# Nanobody replacements against a DinB-like protein

The target is a DinB-like domain-containing protein from Chloracidobacterium.

Target sequence: MPILRSLTQEYKRLLTESHTCLNAIPEAALYWRPALPHHDFSNRSSGESFIALAGGIEYVINGILSNYWDHPAEWTMRETLSTPARLQQYLTDVISLTSKFEATLTDDDLPKVIYLPTPRQTTIGTLLVERLALAAQHYGQAMATWRAFLSTTHHTAPPPIPPESETGT

Starting nanobody, numbered sequentially along the chain: QVQLQESGGGLVQAGGSLRLSCAASGNTFIGKAMGWYRQAPGKEREFVAAIGGFGITFYADSVKGRFTISRDNAKNTVYLQMNSLKPEDTAVYYCASDSGEYWGQGTQVTVSS

Predicted complex (target, then binder):
Amino acid sequence: MPILRSLTQEYKRLLTESHTCLNAIPEAALYWRPALPHHDFSNRSSGESFIALAGGIEYVINGILSNYWDHPAEWTMRETLSTPARLQQYLTDVISLTSKFEATLTDDDLPKVIYLPTPRQTTIGTLLVERLALAAQHYGQAMATWRAFLSTTHHTAPPPIPPESETGT
Amino acid sequence: QVQLQESGGGLVQAGGSLRLSCAASGNTFIGKAMGWYRQAPGKEREFVAAIGGFGITFYADSVKGRFTISRDNAKNTVYLQMNSLKPEDTAVYYCASDSGEYWGQGTQVTVSS
């Protein structure tokens, strides 16, 4: 299997797992932040971590394809992605973008040099590996925060709450 | 430098439609994220819709299902198709780029009941 396809399959796996997890996360828990000690530097909600996962993937794909390194982070903020269903739609859109990206490149593109605006020189392949590692870290943080929410509310499993979309509107 | 020019605003009856355009001048438009914001008199500016460089779209809850953002990279233009307009949609609509780094001068949309 091509290395590029292996990388993008892992991106899609993390995005799909995140999408599936959101079936179980109620709206009240999505942007809940744990009360952590003063020395914890990573106090994010599950929703914020999933946004960072998907937004980071979109960022790197846009940058590689266009050489424009703009974070759409302001448009991926919790106000815009306010429910599990809206966040799931964003994850679905990034899965689709990842598939289009996969079809645009081959393994011959991986050693090509690119320039980041921070400024930094790297290759497409190196950047894709770095972003996969960050995506996995964000996924792990989202799951850890979700588990912390359950412990705080004395739940052993998520309540049987219907998905946000059951309203039919 | 990027300069943004909005057009397509006007007066329309409730239930009607308008299509706003935002033409960007400057070098490349490809890959640049673009958005629409609006400001009603006496209110703070609010997010309406955004589109990423390769087509991922975002909508405020108040407009989802009624408004559609799109882009034409060959024309360096972003569009906002506004359907099923309500009096509450009355505002000055602003085009923006680079997460709000560049702003147009705005176009008035007035929806009469």

All structures and binding changes here come from computational prediction, not from laboratory measurement.

## Mutant 1: F58L

Binder F58, in CDR2, rests against target T76, T80 and Y90. With leucine in its place, predicted binding is much weaker, and the starting design remains the current lead. The mutant cannot be placed reliably on the target. Leucine is also hydrophobic, so the site probably needs the broad, flat ring.

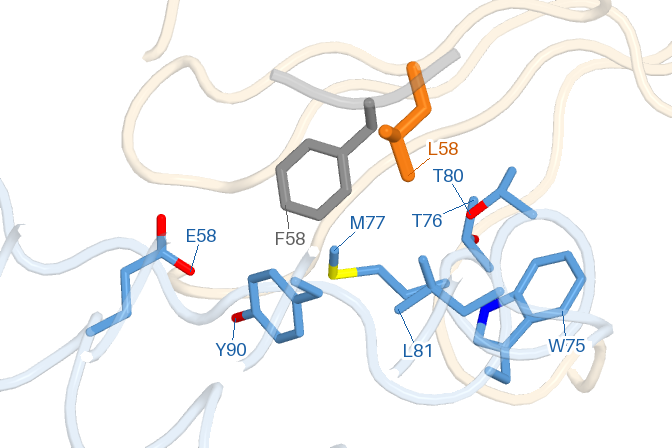
F58L near target W75, T76, T80 and Y90, with the old side chain gray, the new one orange and target residues blue. Dashes in these pictures mark polar contacts in a single prediction; the text goes by what most predictions agree on, which may be fewer bonds.

## Mutant 2: F54S, I56V and S99E

In CDR2, F54 lies against target N62, L65 and S66, and I56 against E58, Y90, D93, V94 and L97. CDR3's S99 only grazes target D70, H71 and W75. The triple mutant is predicted to bind far worse and has no dependable pose. Lost hydrophobic surface or repulsion from target D70 could be responsible, but the replacements cannot be judged separately.

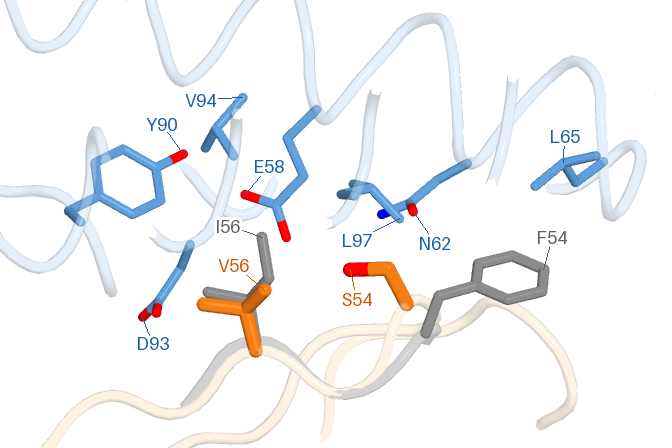
I56V and F54S overlaid on the earlier pose, near target N62, L65, Y90 and L97.

## Mutant 3: G100K

Lysine replaces CDR3's G100, which has no consistent contact with the target. Predicted binding is stronger, and this mutant becomes the current lead. The lysine lies against target E74, while binder F58 loses its contact with target T80. A long, positive side chain plausibly helps by reaching an acidic loop that glycine cannot.

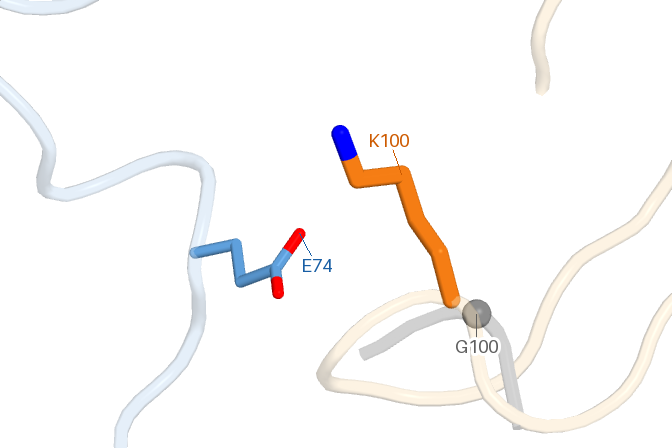
G100K beside target E74.

## Mutant 4: F54R

In the current lead, binder F54 touches target N62, L65, S66 and L97. Changing it to arginine is predicted to be very harmful, so the lead stands. No trustworthy pose emerges, but a charged group is probably a poor partner for the target's leucines.

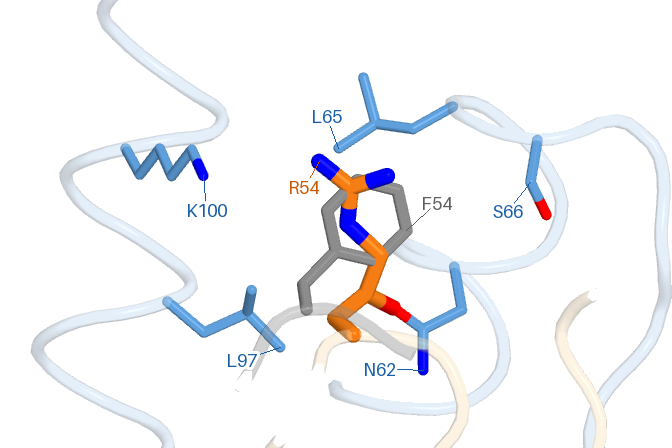
F54R with the target's N62, L65, S66, L97 and K100.

## Mutant 5: G35L

Leucine replaces G35, a CDR1 residue in faint contact with target W75. The mutant is far inferior by the score and is dropped. Its placement is uncertain. Binder A33, F47 and A50 already surround that tryptophan in the starting design, so there may be no room for more bulk.

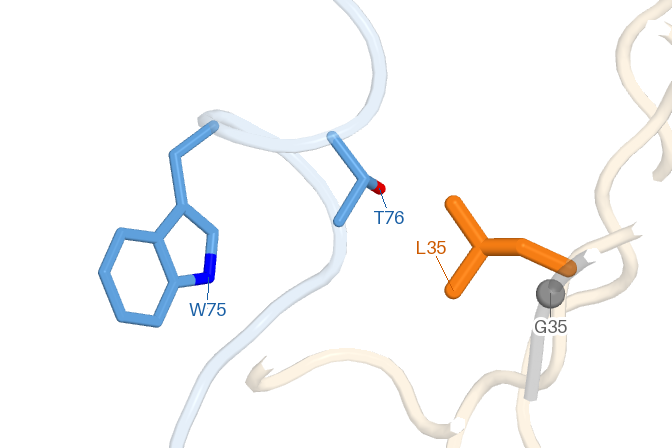
G35L near target W75 and T76.

## Mutant 6: G31I

G31 in CDR1 brushes target N62, S66 and Y68, and here becomes isoleucine. Predicted binding is far weaker, and the glycine stays. The model settles on no clear arrangement. A branched side chain might crowd the target or prevent a backbone shape that glycine allows.

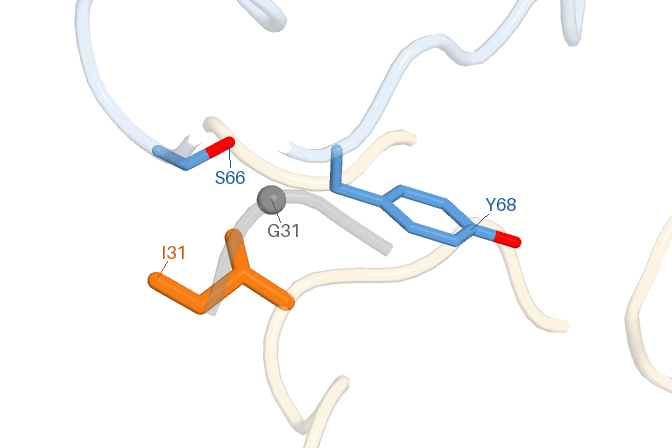
G31I near target S66 and Y68.

## Mutant 7: I56T

Binder I56 sits against the target's helices at E58, Y90, D93, V94 and L97. With threonine there, the nanobody is predicted to bind much worse, and the lead is unchanged. The new contacts cannot be read reliably. Threonine keeps the branching but is smaller and more polar, which likely suits the tyrosine, valine and leucine of this patch poorly.

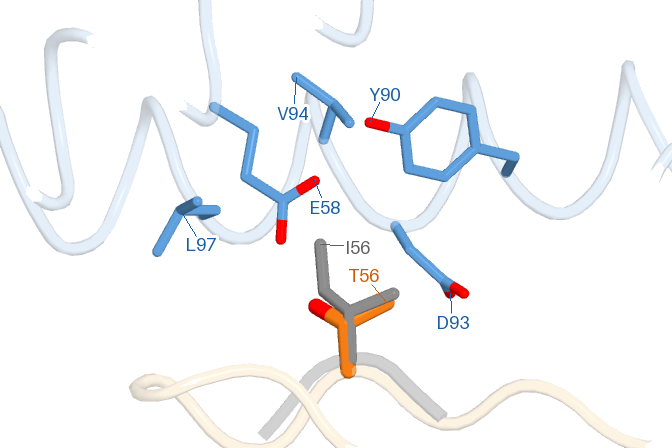
I56T overlaid on the earlier pose, among target E58, Y90, D93, V94 and L97.

## Mutant 8: G35M, I56K and D98N

These replacements affect binder G35 beside target W75, I56 on the helical patch, and CDR3's D98, which touches and hydrogen-bonds to target Y68. Together they are predicted to be very harmful, and none is kept. With no credible pose, the cause stays open: crowding by methionine, a charge on a nonpolar patch and altered hydrogen bonding are all possible.

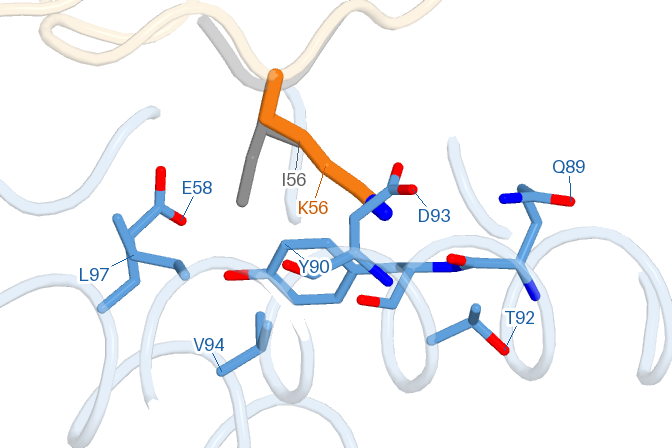
I56K from the triple mutant, overlaid on the earlier pose near target Y90, D93, V94 and L97.

## Mutant 9: I56K

Now lysine alone replaces binder I56, the partner of target E58, Y90, D93, V94 and L97. Predicted binding is much weaker, so isoleucine remains. Although the pose is unresolved, this replacement is evidently enough for a large loss. Nearby acids might seem to invite lysine, but this result and I56T suggest that nonpolar packing matters more here.

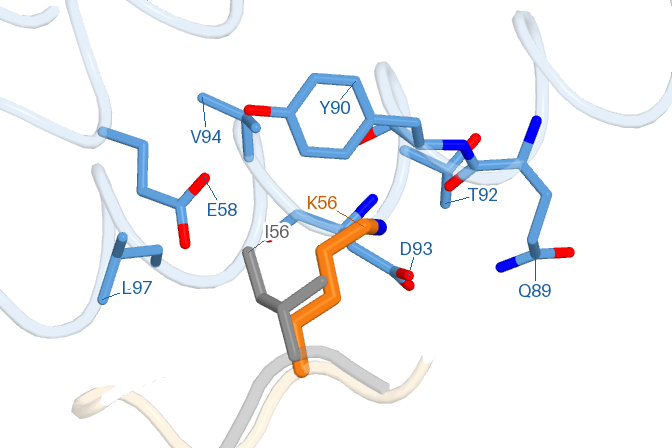
I56K alone, overlaid on the earlier pose near target E58, Y90, D93 and L97.

## Mutant 10: F58L

Leucine is tried at binder position 58 again, now in the lead carrying G100K, where the ring touches target W75, T76 and Y90. The mutant is predicted to bind far worse and is discarded. It again lacks a dependable placement, which suggests that the CDR3 lysine cannot make up for the missing ring.

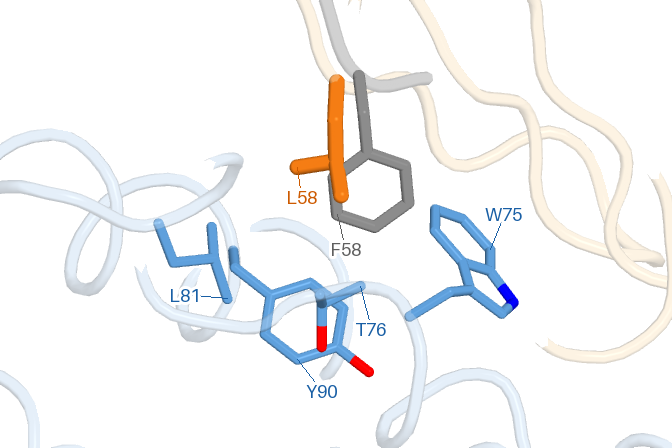
F58L among target W75, T76, L81 and Y90.

## Mutant 11: G31S

Serine replaces binder G31, which lightly contacts target N62, S66 and Y68. By the score, this mutant is far inferior to the current lead, which stays. No clear pose is found. Since small, polar serine fares badly just as isoleucine does, the position probably needs glycine's backbone freedom or its lack of a side chain.

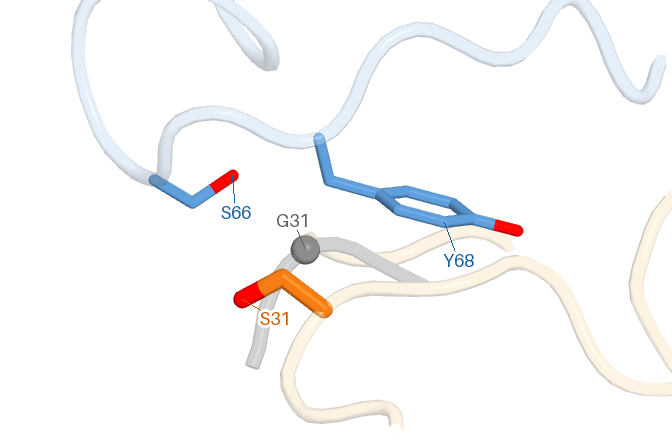
G31S near target S66 and Y68.

## Mutant 12: K32R

CDR1's K32, which leans on target Y68, becomes arginine. The replacement is predicted to be helpful and joins the lead. Arginine keeps the contact with Y68 and adds a hydrogen bond to it. The charge is unchanged, so the gain likely comes from the flat guanidinium group and its additional hydrogen-bond donors.

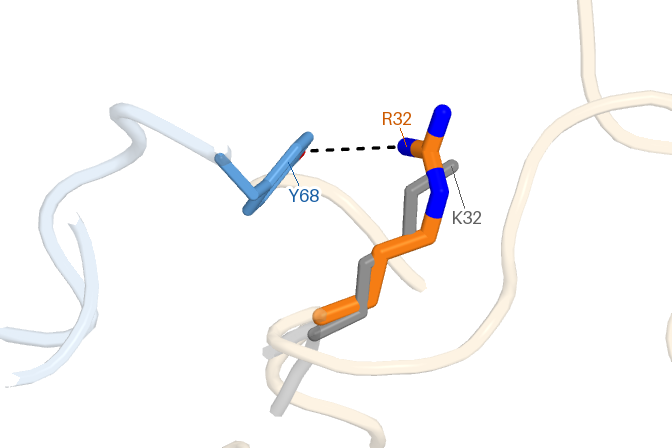
K32R beside target Y68.

## Mutant 13: F58T

Binder F58, now against target T76, L81 and Y90, is changed to threonine. Predicted binding is much weaker, and phenylalanine is retained. The mutant's position on the target is uncertain. As with leucine, a smaller side chain probably cannot fill the space between the target's loop and the helix bearing Y90.

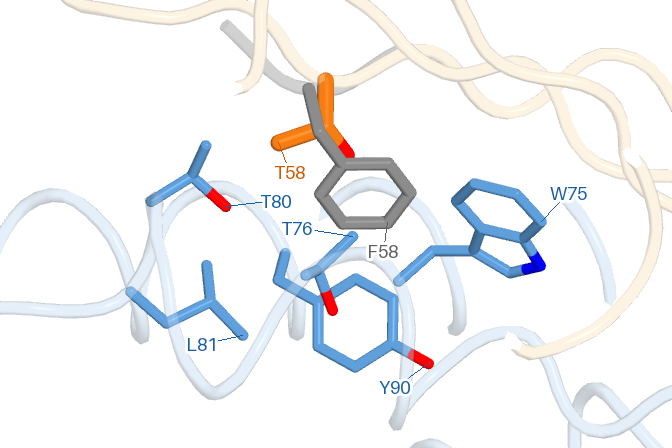
F58T among target W75, T76, T80, L81 and Y90.

## Mutant 14: S99P

Proline replaces CDR3's S99, which only skims target D70, E74 and W75. This is predicted to be very harmful, leaving the lead as it is. The proline makes no lasting target contact, and neighboring binder D98 loses its hydrogen bond to target Y68. Proline restricts the backbone and lacks an amide hydrogen, so it may distort the loop.

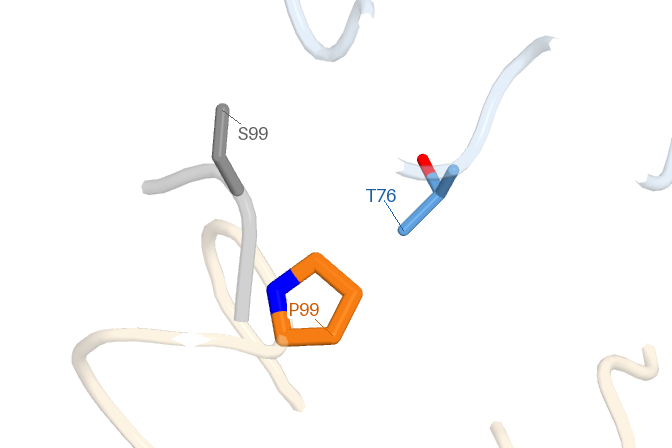
S99P near target T76, with the old binder overlaid on the new pose.

## Mutant 15: G53K, Y59F and D98E

In CDR2, G53 grazes target N62, and the backbone of Y59 hydrogen-bonds to target R86. Binder D98 hydrogen-bonds to target Y68 while sitting near the like charge of D70. The combination is predicted to bind far worse and is not carried forward. There is no reliable pose to explain why. Lysine may strain CDR2, or the longer glutamate may miss Y68, but no replacement is tested alone.

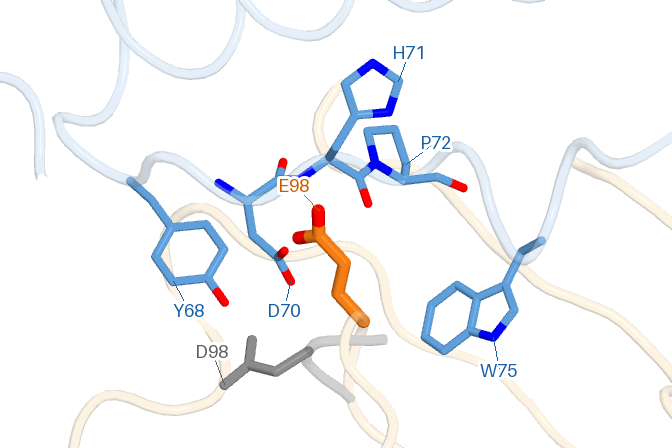
D98E overlaid on the earlier pose, near target Y68, D70, H71, P72 and W75.

## Mutant 16: G52R

CDR2's G52, in slight contact with target E58, becomes arginine. The mutant is superior by the score and takes over as the current lead. The arginine lies against target E58 and P72 and forms a salt bridge with E58. Unlike binder G31 and G35, this glycine seems to border space that a side chain can usefully fill.

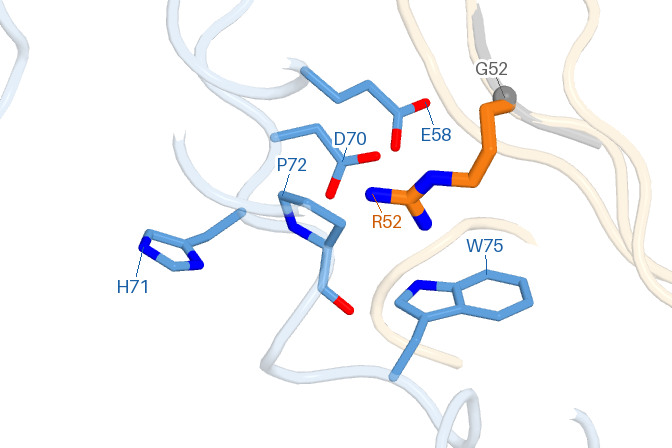
G52R with target E58, D70, H71, P72 and W75.

## Mutant 17: R52L, F54V and S99K

Binder R52 touches target P72 and forms the salt bridge with E58. Binder F54 rests on target N62, L65 and S66, while S99 has no consistent partner. With all three replaced, predicted binding is stronger, and the mutant becomes the lead.

Binder L52 gives up the salt bridge but lies against target E58 and T76, and V54 meets target E58, N62 and L97. Binder K99 forms a salt bridge with target D70, hydrogen-bonds to the backbone of P72, and uses its own backbone to bond to E74.

Contacts also shift elsewhere. Binder I30 reaches target S66, and D98 touches target A73 and hydrogen-bonds to the backbone of E74. Binder R32 loses its hydrogen bond to target Y68, while F47 and I56 part from target T80 and E58, respectively. A closer grip on the acidic loop is a plausible reason for the gain, though no single replacement can take the credit.

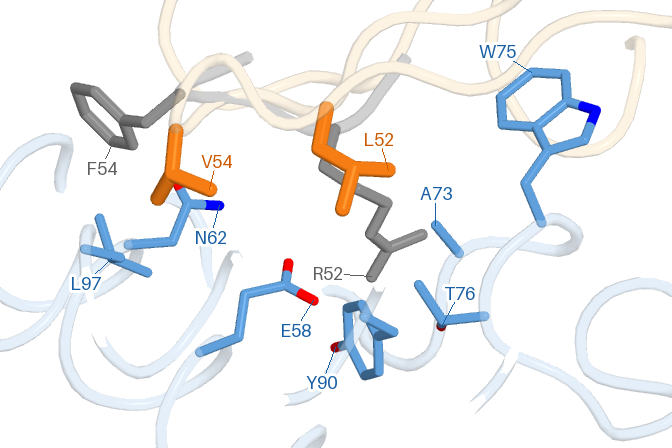
R52L and F54V near target E58, N62, T76 and L97.

## The resulting design

Mutant 17 is the best design overall. It carries K32R, G52L, F54V, S99K and G100K, is predicted to bind far better than the start, and has a confidently modelled interface.

Final sequence: QVQLQESGGGLVQAGGSLRLSCAASGNTFIGRAMGWYRQAPGKEREFVAAILGVGITFYADSVKGRFTISRDNAKNTVYLQMNSLKPEDTAVYYCASDKKEYWGQGTQVTVSS

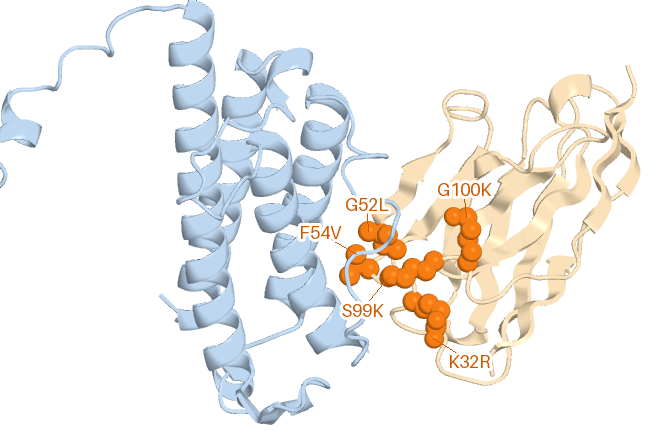
The final complex, with the target pale blue, the binder pale orange and side chains that differ from the start as orange spheres.

## What this target wants from a binder

The predictions favor a hydrophobic center. Binder I56 covers target Y90, D93 and V94, and the aromatic ring of binder F58 spans target W75, T76, T80 and Y90. Binder A33, Y37, F47 and A50 also gather around target W75. Nearby positions allow more choice: arginine at 52 is preferred to glycine, and leucine at 52 with valine at 54 is favored in combination with K99.

Around this center, the predictions favor complementary charge. Lysines at binder 99 and 100 pair with target D70 and E74, and binder D61 pairs with target R86. Arginine is preferred to lysine at binder 32, against target Y68, although its hydrogen bond does not persist in the final model.

The predictions argue against leucine or threonine at binder 58, threonine or lysine at 56, arginine at 54 and proline at 99, and they favor keeping glycine at 31 and 35. Added positive charge is expected to help where it reaches the target's acids, provided it does not displace hydrophobic packing.